The target is the F subunit of an ATP synthase from Arthrobacter, or possibly one domain of it. Its site comprises a helix rich in small side chains, a neighbouring hydrophobic strand and the loops around them.

Target sequence: MSSADVNEAETGSGPGGGTGGAGTDRGTGSNGTGTVAALGEPALLQGYRLAGAVLFPASSETEIRAAWSTLPDTVAAVVLTPAAAEVLAGDLADPSAPLTVVLPR

The binder is an antibody Fv, which starts as: VH: QVQLQQSGPRLVRPSQTLSLTCAISGDSITNWSVHWSWIRQSPSRGLEWLGRTFLRAHQLNDYAVSVKSRITVNPDTSRNQFTLQLNSVTPEDTALYYCARFVVSDDEIGFDYWGQGTLVTVSS VL: QSALTQPASVSGSPGQSITISCTGTSSDSSLIEFVTWYQQHPDKAPKVLLYYGSKRASGVSSRFSGSKSGNTASLTISGLQAEDQADYHCSSFPRGRPGVFGGGTKLTVL

The predicted pose of the binder on its target:
């Protein structure tokens, strides 16, 4: 099964928490549980732009780390390219980090 | 060459809305690589980031906690500009207001272009 | 008040070197990982001097250099000149806030 899911932020809550149609996160505007970002090489992310993700283009290790550092706190979930996920491996273990999904290779 | 040109009133009464505009030339409000911010400066607080917007497939904003209940930043693609609205102002909102572009690349991270600044006084 | 602490003022004589510090007030050393330095003359907008703690912006003199040690980023100005008299700001970019600024340092050239 693909590890990618980019059509909406998946926060793990049931009908009372974070579903696309009725979750409390949509009712609070820019709550981080409602916003999906896509981070990594722009060529790999163009389809997620059309699916409504906010793109954070970054190709090099430095760009990836800087883009990660500058993510808005309203971002609940991040779709990562494989290269970006490798660079950020240590940061992804942080319990305060947003939920991440890595694109298939 | 990127230039940011600010406009808006310089005197605002307490409880009213402060509104400023930042017109962009030499770049697009929809530039994928940058964010567009408002920053203010006062002697007592120094430089203070207020909020940002960028517009790609859809708008994403975030705001400083200190003002987030009162602030709105809106992009305008037809005029290639963005605006600040700060509601319910008090004399503590008296400051020099800047718009600025934020860049992230291998070589650059920070606010690389700034507007000329608008000193806004909130006074009866 | 700021997560980044700078001395309020520093001074030096022409030809000397001076250093301005920018120290994270949190135990999280990543706060100063991406420090950007600005120079601001009176009545002017800030202008970038250094990106990423040490990379000079286009047109910035090699007299300006930067370093990092522990939880402190440092801006050094060598060969101090009268026109270096200005305010100096550091900034960092913790997640969720792209513009955390230090309190600023007023440099006086004696």
């Amino acid at each position: 099964m693909s590890s990618a899911d980019v059509n909406e932020a998946e926060t793990g809550s049931g009908p009372g928490g974070g579903t696309g149609g009725a979750g409390t996160d949509r009712g609070t505007g820019s709550n981080g549980t409602g916003t999906v970002a896509a981070l990594g090489e722009p060529a790999l992310l163009q389809g997620y732009r059309l699916a409504g993700a906010v793109l954070f283009p970054a190709s090099s290790e430095t760009e990836i780390r800087a883009a990660w550092s500058t993510l808005p706190d309203t971002v609940a979930a991040v779709v990562l390219t494989p290269a970006a996920a490798e660079v950020l491996a240590g940061d992804l273990a942080d319990p305060s980090a947003p939920l991440t999904v890595v694109l298939p290779r | 060459q990127v230039q940011l040109q600010q406009s808006g009133p310089r005197l605002v009464r307490p409880s009213q809305t402060l509104s400023l505009t930042c017109a962009i030339s030499g770049d697009s409000i929809t530039n994928w690589s940058v964010h567009w911010s408002w920053i203010r400066q006062s002697p007592s607080r120094g430089l203070e980031w207020l909020g940002r917007t960028f517009l790609r497939a859809h708008q994403l904003n975030d705001y400083a906690v200190s003002v987030k209940s009162r602030i709105t930043v809106n992009p305008d693609t037809s005029r290639n500009q963005f605006t600040l609205q700060l509601n319910s102002v008090t004399p503590e909102d008296t400051a020099l207001y800047y718009c600025a572009r934020f860049v992230v690349s291998d070589d650059e991270i920070g606010f690389d272009y700034w507007g000329q600044g608008t000193l806004v006084t909130v006074s009866s | 008040q700021s997560a980044l602490t700078q001395p309020a003022s520093v001074s030096g004589s022409p030809g000397q070197s001076i250093t301005i510090s920018c120290t994270g007030t949190s135990s999280d050393s990543s706060l100063i990982e991406f420090v950007t330095w600005y120079q601001q003359h009176p009545d002017k907008a800030p202008k970038v001097l250094l990106y990423y703690g040490s990379k000079r912006a286009s047109g910035v003199s090699s007299r300006f250099s930067g370093s990092k040690s522990g939880n402190t980023a440092s801006l050094t100005i060598s060969g101090l000149q009268a026109e270096d008299q200005a305010d100096y700001h550091c900034s960092s970019f913790p997640r969720g806030r792209p513009g955390v600024f230090g309190g600023g340092t007023k440099l006086t050239v004696l």

Residues are numbered sequentially along each chain. All structures and binding outcomes here are computer predictions, with no measurement behind them.

The first mutant carries heavy-chain H58S, replacing a CDR-H2 histidine that rests on target V54. The predicted stability of the complex is essentially unchanged, and the starting design is kept. Serine only grazes V54, the pose shifts, and light-chain E33 loses its salt bridge to target R65. Neither contact appears decisive in this setting.

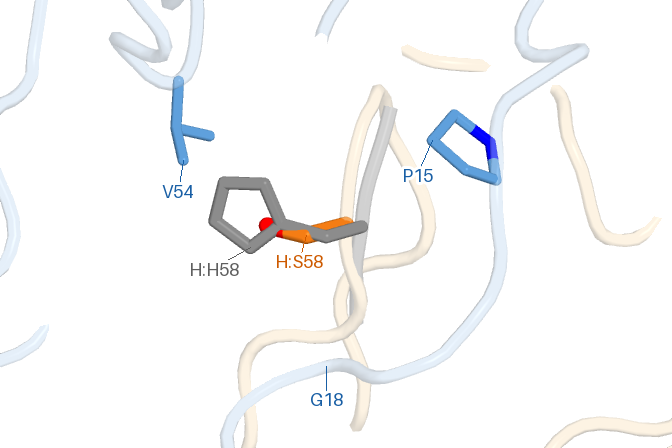
Heavy-chain H58S near target P15, G18 and V54, with the old binder laid onto the new pose, the old side chain gray, the new one orange and target residues blue. These views use one predicted model apiece and draw its polar contacts as dashes; the text goes by what most predictions agree on, which may be fewer bonds.

Heavy-chain H35S replaces a CDR-H1 histidine that lies just within reach of target F56 and T70. It is predicted to stabilize the complex, and this mutant becomes the best design so far. The serine makes no lasting contact with the target, so direct contacts do not explain the gain, which may come from the accompanying shift in pose.

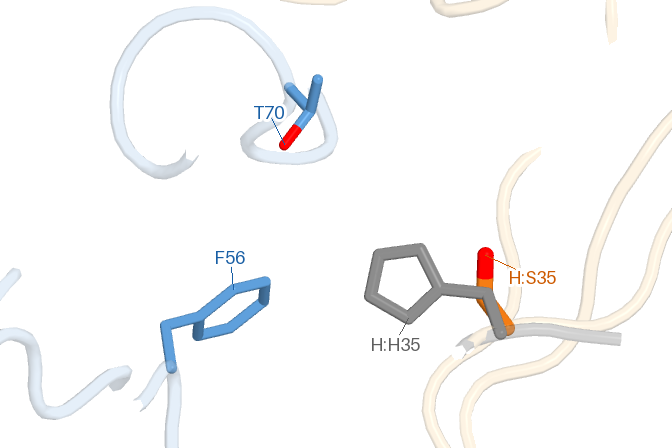
Heavy-chain H35S beside target F56 and T70.

Heavy-chain W32S and S105G are made together. The CDR-H1 tryptophan lies against target R49 and L55, while the CDR-H3 serine only brushes target T62 and E63. The pair is predicted to destabilize the complex severely and is dropped. No reliable pose emerges. Loss of the broad indole surface is a plausible cause, although glycine could also loosen CDR-H3.

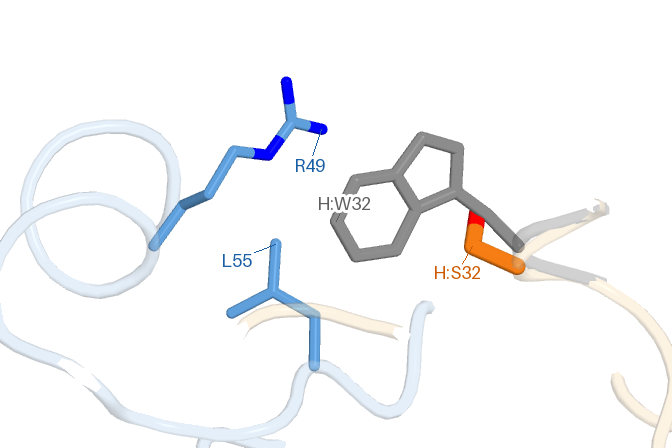
Heavy-chain W32S laid onto the earlier pose, with target R49 and L55.

In CDR-L2, light-chain Y52W enlarges a ring that sits on T62 and A66 of the target helix. The prediction is a less stable complex, so tyrosine stays. Tryptophan touches the same residues from a shifted pose, which suggests that its extra bulk must be accommodated without reaching any new partner.

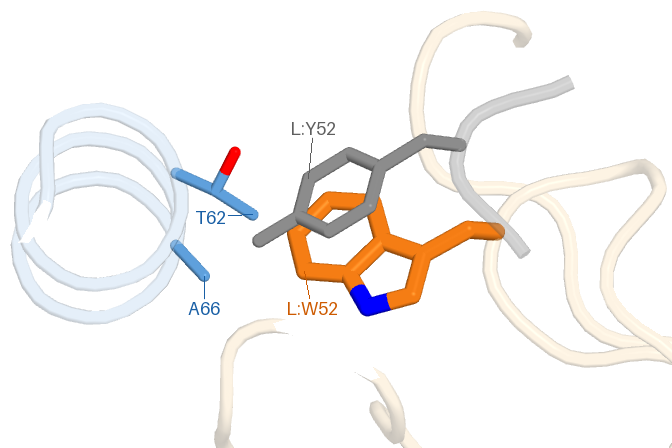
Light-chain Y52W with target T62 and A66.

Light-chain Y52Q instead gives the same tyrosine's place over target T62 and A66 to a flexible amide. This too is predicted to destabilize the complex and is set aside. Glutamine keeps only a slight touch on T62, and as the pose moves, heavy-chain R52 comes away from target P72. A ring of moderate size seems to cover this part of the helix better than either a larger ring or a slender polar chain.

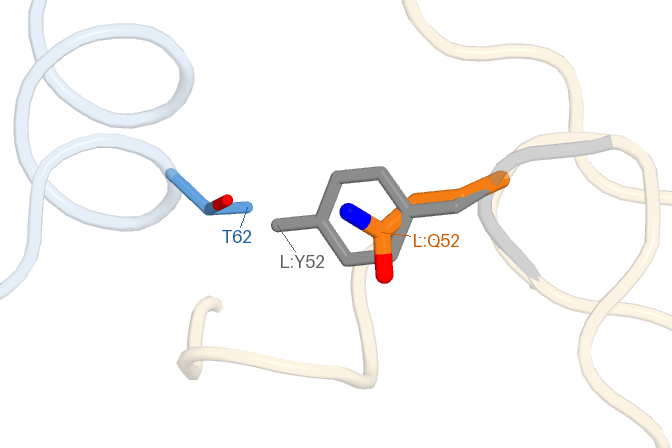
Light-chain Y52Q near target T62, with the old binder laid onto the new pose.

The next mutant combines light-chain F34Q and G96M. The CDR-L1 phenylalanine covers target R65, A66 and S69, and the CDR-L3 glycine shares a backbone hydrogen bond with target L71. Predicted stability falls, and neither replacement is kept. The binder adopts a different pose, in which glutamine hardly reaches target D91, while methionine lies against target R65, W68, S69 and D91 and bonds to S69 through its backbone. These new contacts apparently fail to repay the loss of the original arrangement.

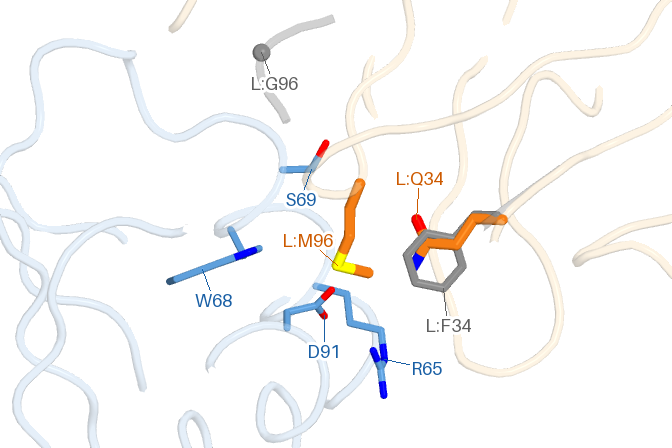
Light-chain G96M and F34Q with target R65, W68, S69 and D91, the old binder laid onto the new pose.

Heavy-chain A57G and H58Q alter adjacent CDR-H2 residues. In the best design so far, the alanine skims target R49, while the histidine hydrogen-bonds to the R49 backbone and leans on target G52. Together the replacements are predicted to stabilize the complex, and both are carried forward. The pose shifts, glycine has no steady contact, and glutamine settles on target V54. Glycine permits backbone angles that alanine disfavors and may help the loop present glutamine to the strand, but their contributions cannot be separated.

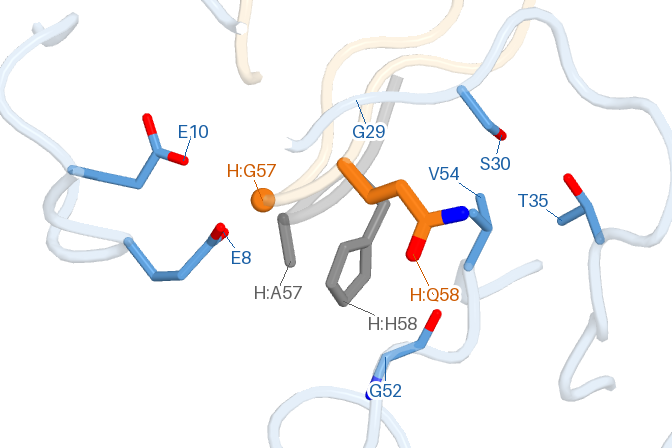
Heavy-chain H58Q and A57G near target T35, G52 and V54, with the old binder laid onto the new pose.

Two arginines are exchanged in heavy-chain R56H and light-chain R95N. The first hydrogen-bonds to the backbone of target L55; the second lies along target W68 and S69 and pairs its backbone with that of S69. The complex is predicted to be about as stable as before, and both arginines remain. Histidine contacts target V54 and L55 and hydrogen-bonds to the L55 backbone, whereas asparagine scarcely meets S69. In the shifted pose, light-chain F93 gains target T70 and heavy-chain L60 loses target F56, so gains and losses may cancel.

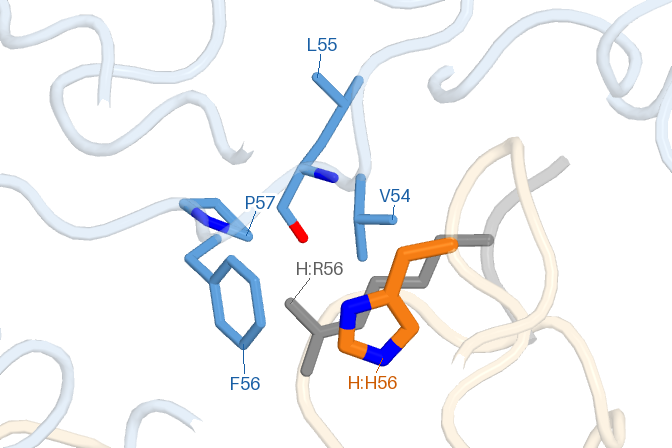
Heavy-chain R56H alongside target V54, L55, F56 and P57.

Heavy-chain Q59L is paired with light-chain F93H. The glutamine has no persistent target contact, and the phenylalanine bonds through its backbone to target S69. A large destabilization is predicted, and the mutant is discarded. Neither new residue holds on to the target. The pose shifts, pulling heavy-chain L60 off target F56 and P72 and light-chain F34 off S69. Such scattered losses suggest that one or both original residues help to position the binding loops.

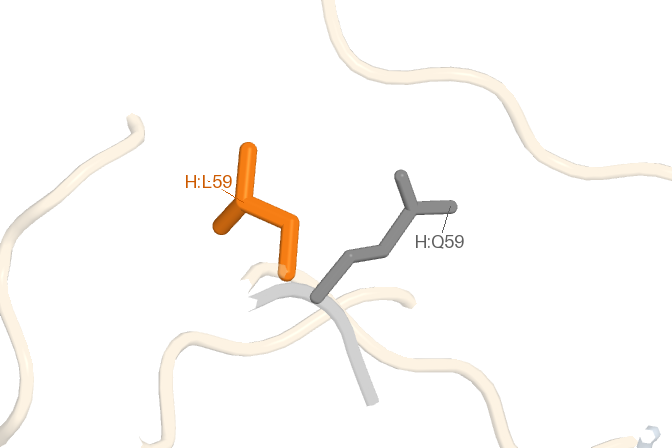
Heavy-chain Q59L, with the old binder laid onto the new pose and no target residue near enough to draw.

In CDR-H1, heavy-chain T30N changes a residue with no steady target contact, and W32F changes the tryptophan on target R49 and L55. The replacements leave predicted stability roughly level and are not adopted. Asparagine also stays clear of the target, and phenylalanine keeps R49 but gives up L55 in a shifted pose. Set beside the serine mutant, this hints that a smaller aromatic ring can do much of the tryptophan's work.

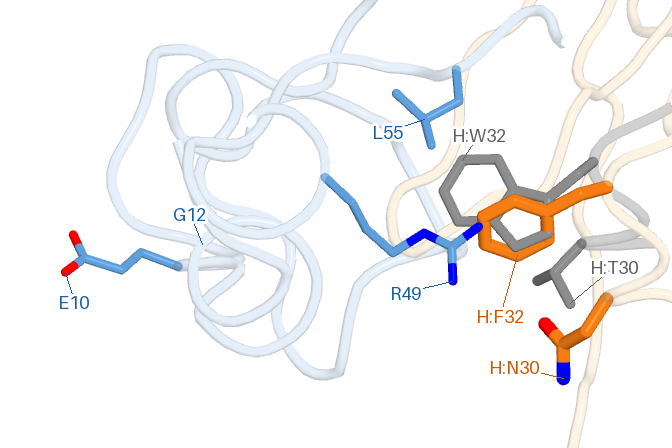
Heavy-chain W32F and T30N with target E10, G12, R49 and L55.

Heavy-chain N61Q lengthens a residue at the fringe of target N31 and T74, while light-chain F34V replaces the ring over target R65, A66 and S69. This mutant is predicted to destabilize the complex greatly and goes no further. Valine has no steady hold on the target, and glutamine only flanks T74 and the target's N-terminus. As the pose shifts, heavy-chain L60 loses its packing on target F56, and light-chain R95 its packing on S69. Both mutants lacking light-chain F34 fare poorly, which implicates the ring, though neither isolates it.

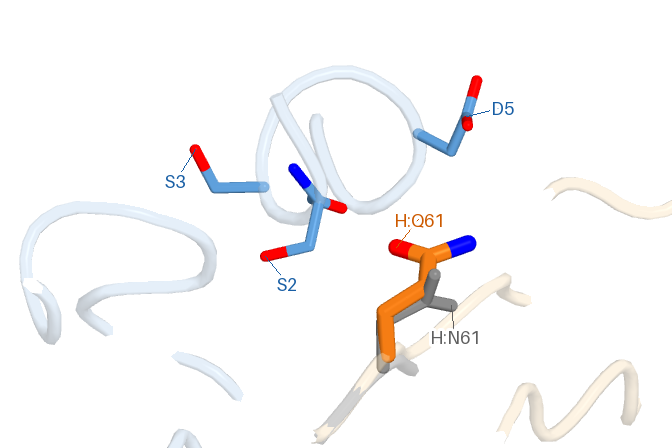
Heavy-chain N61Q near target S2, S3 and D5, with the old binder laid onto the new pose.

Heavy-chain W32R and V104N replace the tryptophan on target R49 and L55 and the CDR-H3 valine on target A66. Predicted stability drops sharply, and the pair is rejected. With no dependable pose, the reasons rest on chemistry alone: arginine would bring a positive charge close to R49, and asparagine would set a polar amide against the methyl group of A66. Either could be costly.

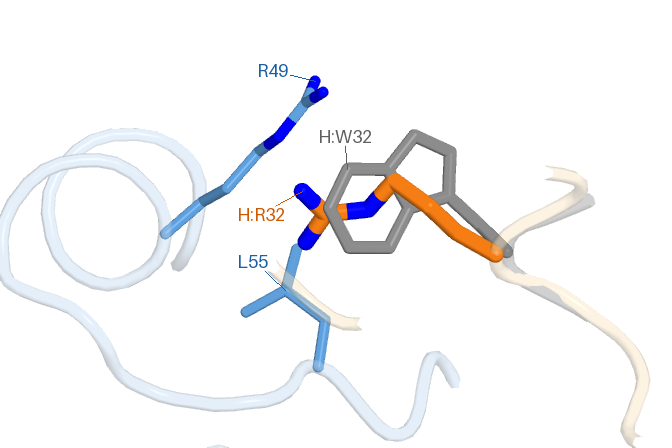
Heavy-chain W32R laid onto the earlier pose, with target R49 and L55.

Heavy-chain R52T and G57H both fall in CDR-H2. The arginine hydrogen-bonds to the backbone of target T70 and rests on target P72, while the glycine has no regular partner. The predicted effect is neutral, so the best design so far stands. Threonine loses the arginine's contacts, but histidine reaches target A9 and R49 and bonds to the backbone of target A53. Light-chain F93 also gains T70 in the shifted pose, and these additions may offset the loss.

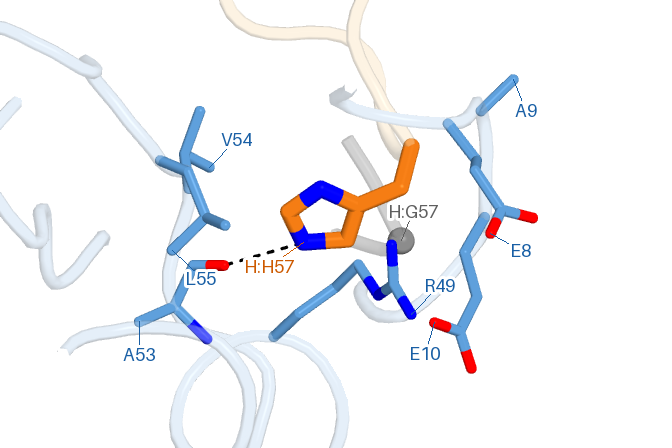
Heavy-chain G57H among target A9, R49, A53, V54 and L55.

Heavy-chain S35H returns histidine to a position where serine has no steady contact, and heavy-chain I109F replaces a CDR-H3 isoleucine that only just reaches target A66 and T70. The combination is predicted to stabilize the complex and becomes the best design so far. Phenylalanine now sits on A66 and T70, and both the histidine and light-chain F93 meet T70. The shifted pose adds salt bridges from heavy-chain K68 to target D73 and from light-chain E33 to target R65. In exchange, heavy-chain L60 and F102 leave target T35 and T70, respectively, and light-chain F34 leaves target S69. The larger ring plausibly fills space above the helix's small side chains. Serine was favored at heavy-chain position 35 earlier, so histidine's value may depend on its neighbours, and neither replacement can be credited alone.

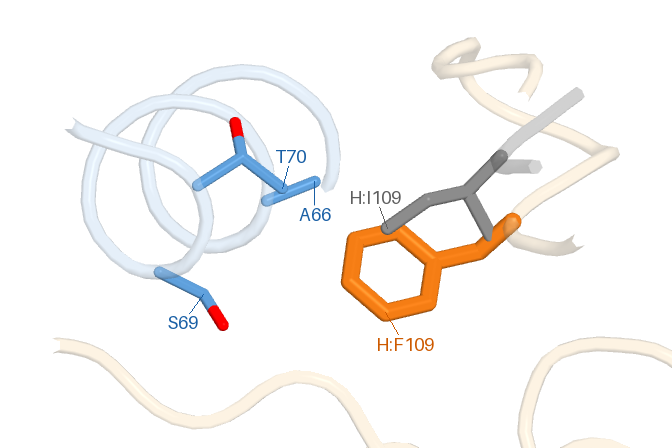
Heavy-chain I109F with target A66, S69 and T70.

Heavy-chain L60R comes with light-chain R95Y. The leucine spans target V54 and P72; the arginine lies against target W68, S69 and P98, with hydrogen bonds to S69 and S96. The complex is predicted to be far less stable, and both replacements are abandoned. No pose can be assigned with confidence. A charge between valine and proline is probably unwelcome, and tyrosine may be unable to reproduce the arginine's bonds to S96.

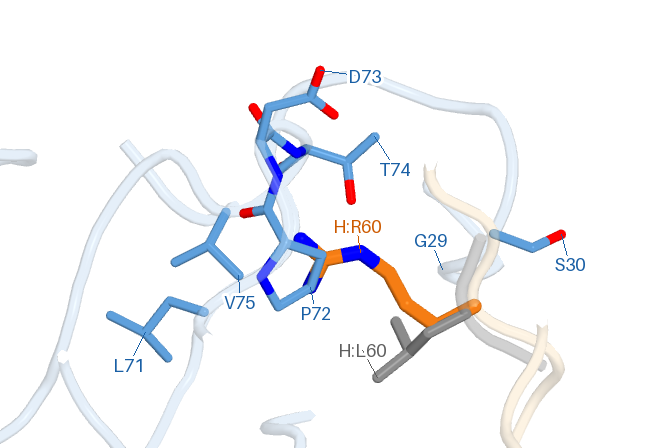
Heavy-chain L60R laid onto the earlier pose, near target L71, P72, D73 and T74.

Heavy-chain D106L replaces a CDR-H3 aspartate that hydrogen-bonds to target S60 and lies against the like-charged target E63. Predicted stability hardly moves, and aspartate is retained. Leucine rests on target T62 and E63. Giving up the hydrogen bond seems to cost about as much as is gained from nonpolar contact and relief of repulsion.

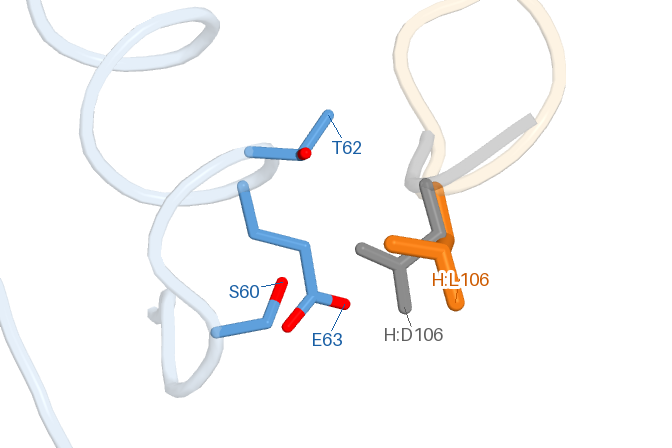
Heavy-chain D106L with target S60, T62 and E63.

Heavy-chain H35F and F54Y change the histidine on target T70 and the CDR-H2 phenylalanine on target F56 and P72. They are predicted to destabilize the complex strongly and are not kept. Both new rings make only glancing contacts. Although light-chain F34 regains target S69 in the shifted pose, heavy-chain Q58 leaves target V54 and the salt bridges to target D73 and R65 break. This region may be too closely fitted for a larger ring or an added hydroxyl, though the mutant cannot show which.

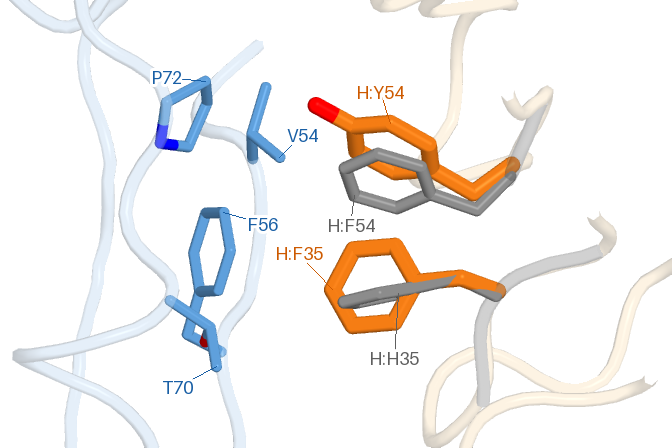
Heavy-chain F54Y and H35F with target V54, F56, T70 and P72, the old binder laid onto the new pose.

Light-chain Y52W is made again in the current background, where tyrosine still covers target T62 and A66. Once more it is predicted to destabilize the complex, and tyrosine stays. Tryptophan keeps both partners, but heavy-chain L60 loses target V54, light-chain F34 loses A66, and light-chain R95 loses its backbone bond to target S69. The cost of the larger ring appears to be paid elsewhere in the interface.

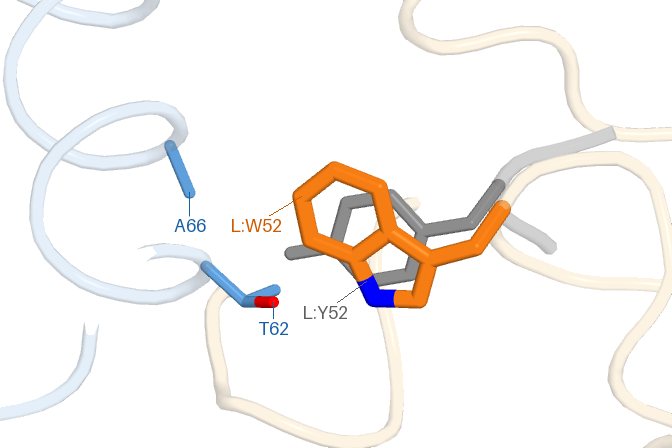
Light-chain Y52W in this background, beside target T62 and A66.

The best design overall is the mutant that introduces heavy-chain S35H and I109F: VH: QVQLQQSGPRLVRPSQTLSLTCAISGDSITNWSVHWSWIRQSPSRGLEWLGRTFLRGQQLNDYAVSVKSRITVNPDTSRNQFTLQLNSVTPEDTALYYCARFVVSDDEFGFDYWGQGTLVTVSS VL: QSALTQPASVSGSPGQSITISCTGTSSDSSLIEFVTWYQQHPDKAPKVLLYYGSKRASGVSSRFSGSKSGNTASLTISGLQAEDQADYHCSSFPRGRPGVFGGGTKLTVL

It differs from the start by heavy-chain A57G, H58Q and I109F, since position 35 has returned to histidine. Its complex is predicted to be far more stable than the starting one, and its interface is modelled with confidence.

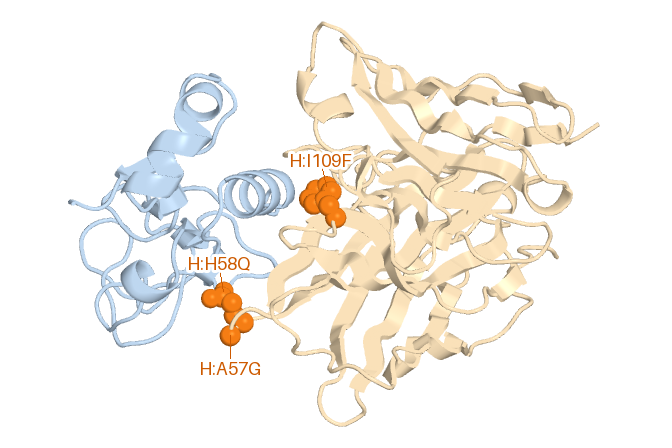
The whole final complex, with the target pale blue, the binder pale orange and the side chains that differ from the start as orange spheres.

For this target, the predictions favor a binder that covers the helix around T62, A66 and T70 with closely fitted rings and nonpolar groups: light-chain F34, Y52 and F93, and heavy-chain H35, V104 and F109. The evidence is most direct for light-chain Y52, where tyrosine outperforms both tryptophan and glutamine; most other preferences are inferred from paired replacements. The target's V54 to F56 strand and P72 call for hydrophobic partners, with an aromatic ring at heavy-chain 32, phenylalanine at 54 and leucine at 60, supported by the heavy-chain G57 and Q58 pair.

Around this core, light-chain E33 and heavy-chain K68 complement target R65 and D73, and light-chain R95 reaches the target loop at S96. Polar contacts appear more negotiable, since those of heavy-chain R52 and D106 can be traded for other contacts with little predicted change. The predictions disfavor mutants that put small, polar or charged side chains in place of the main hydrophobic contacts, and those that enlarge rings already seated on the target.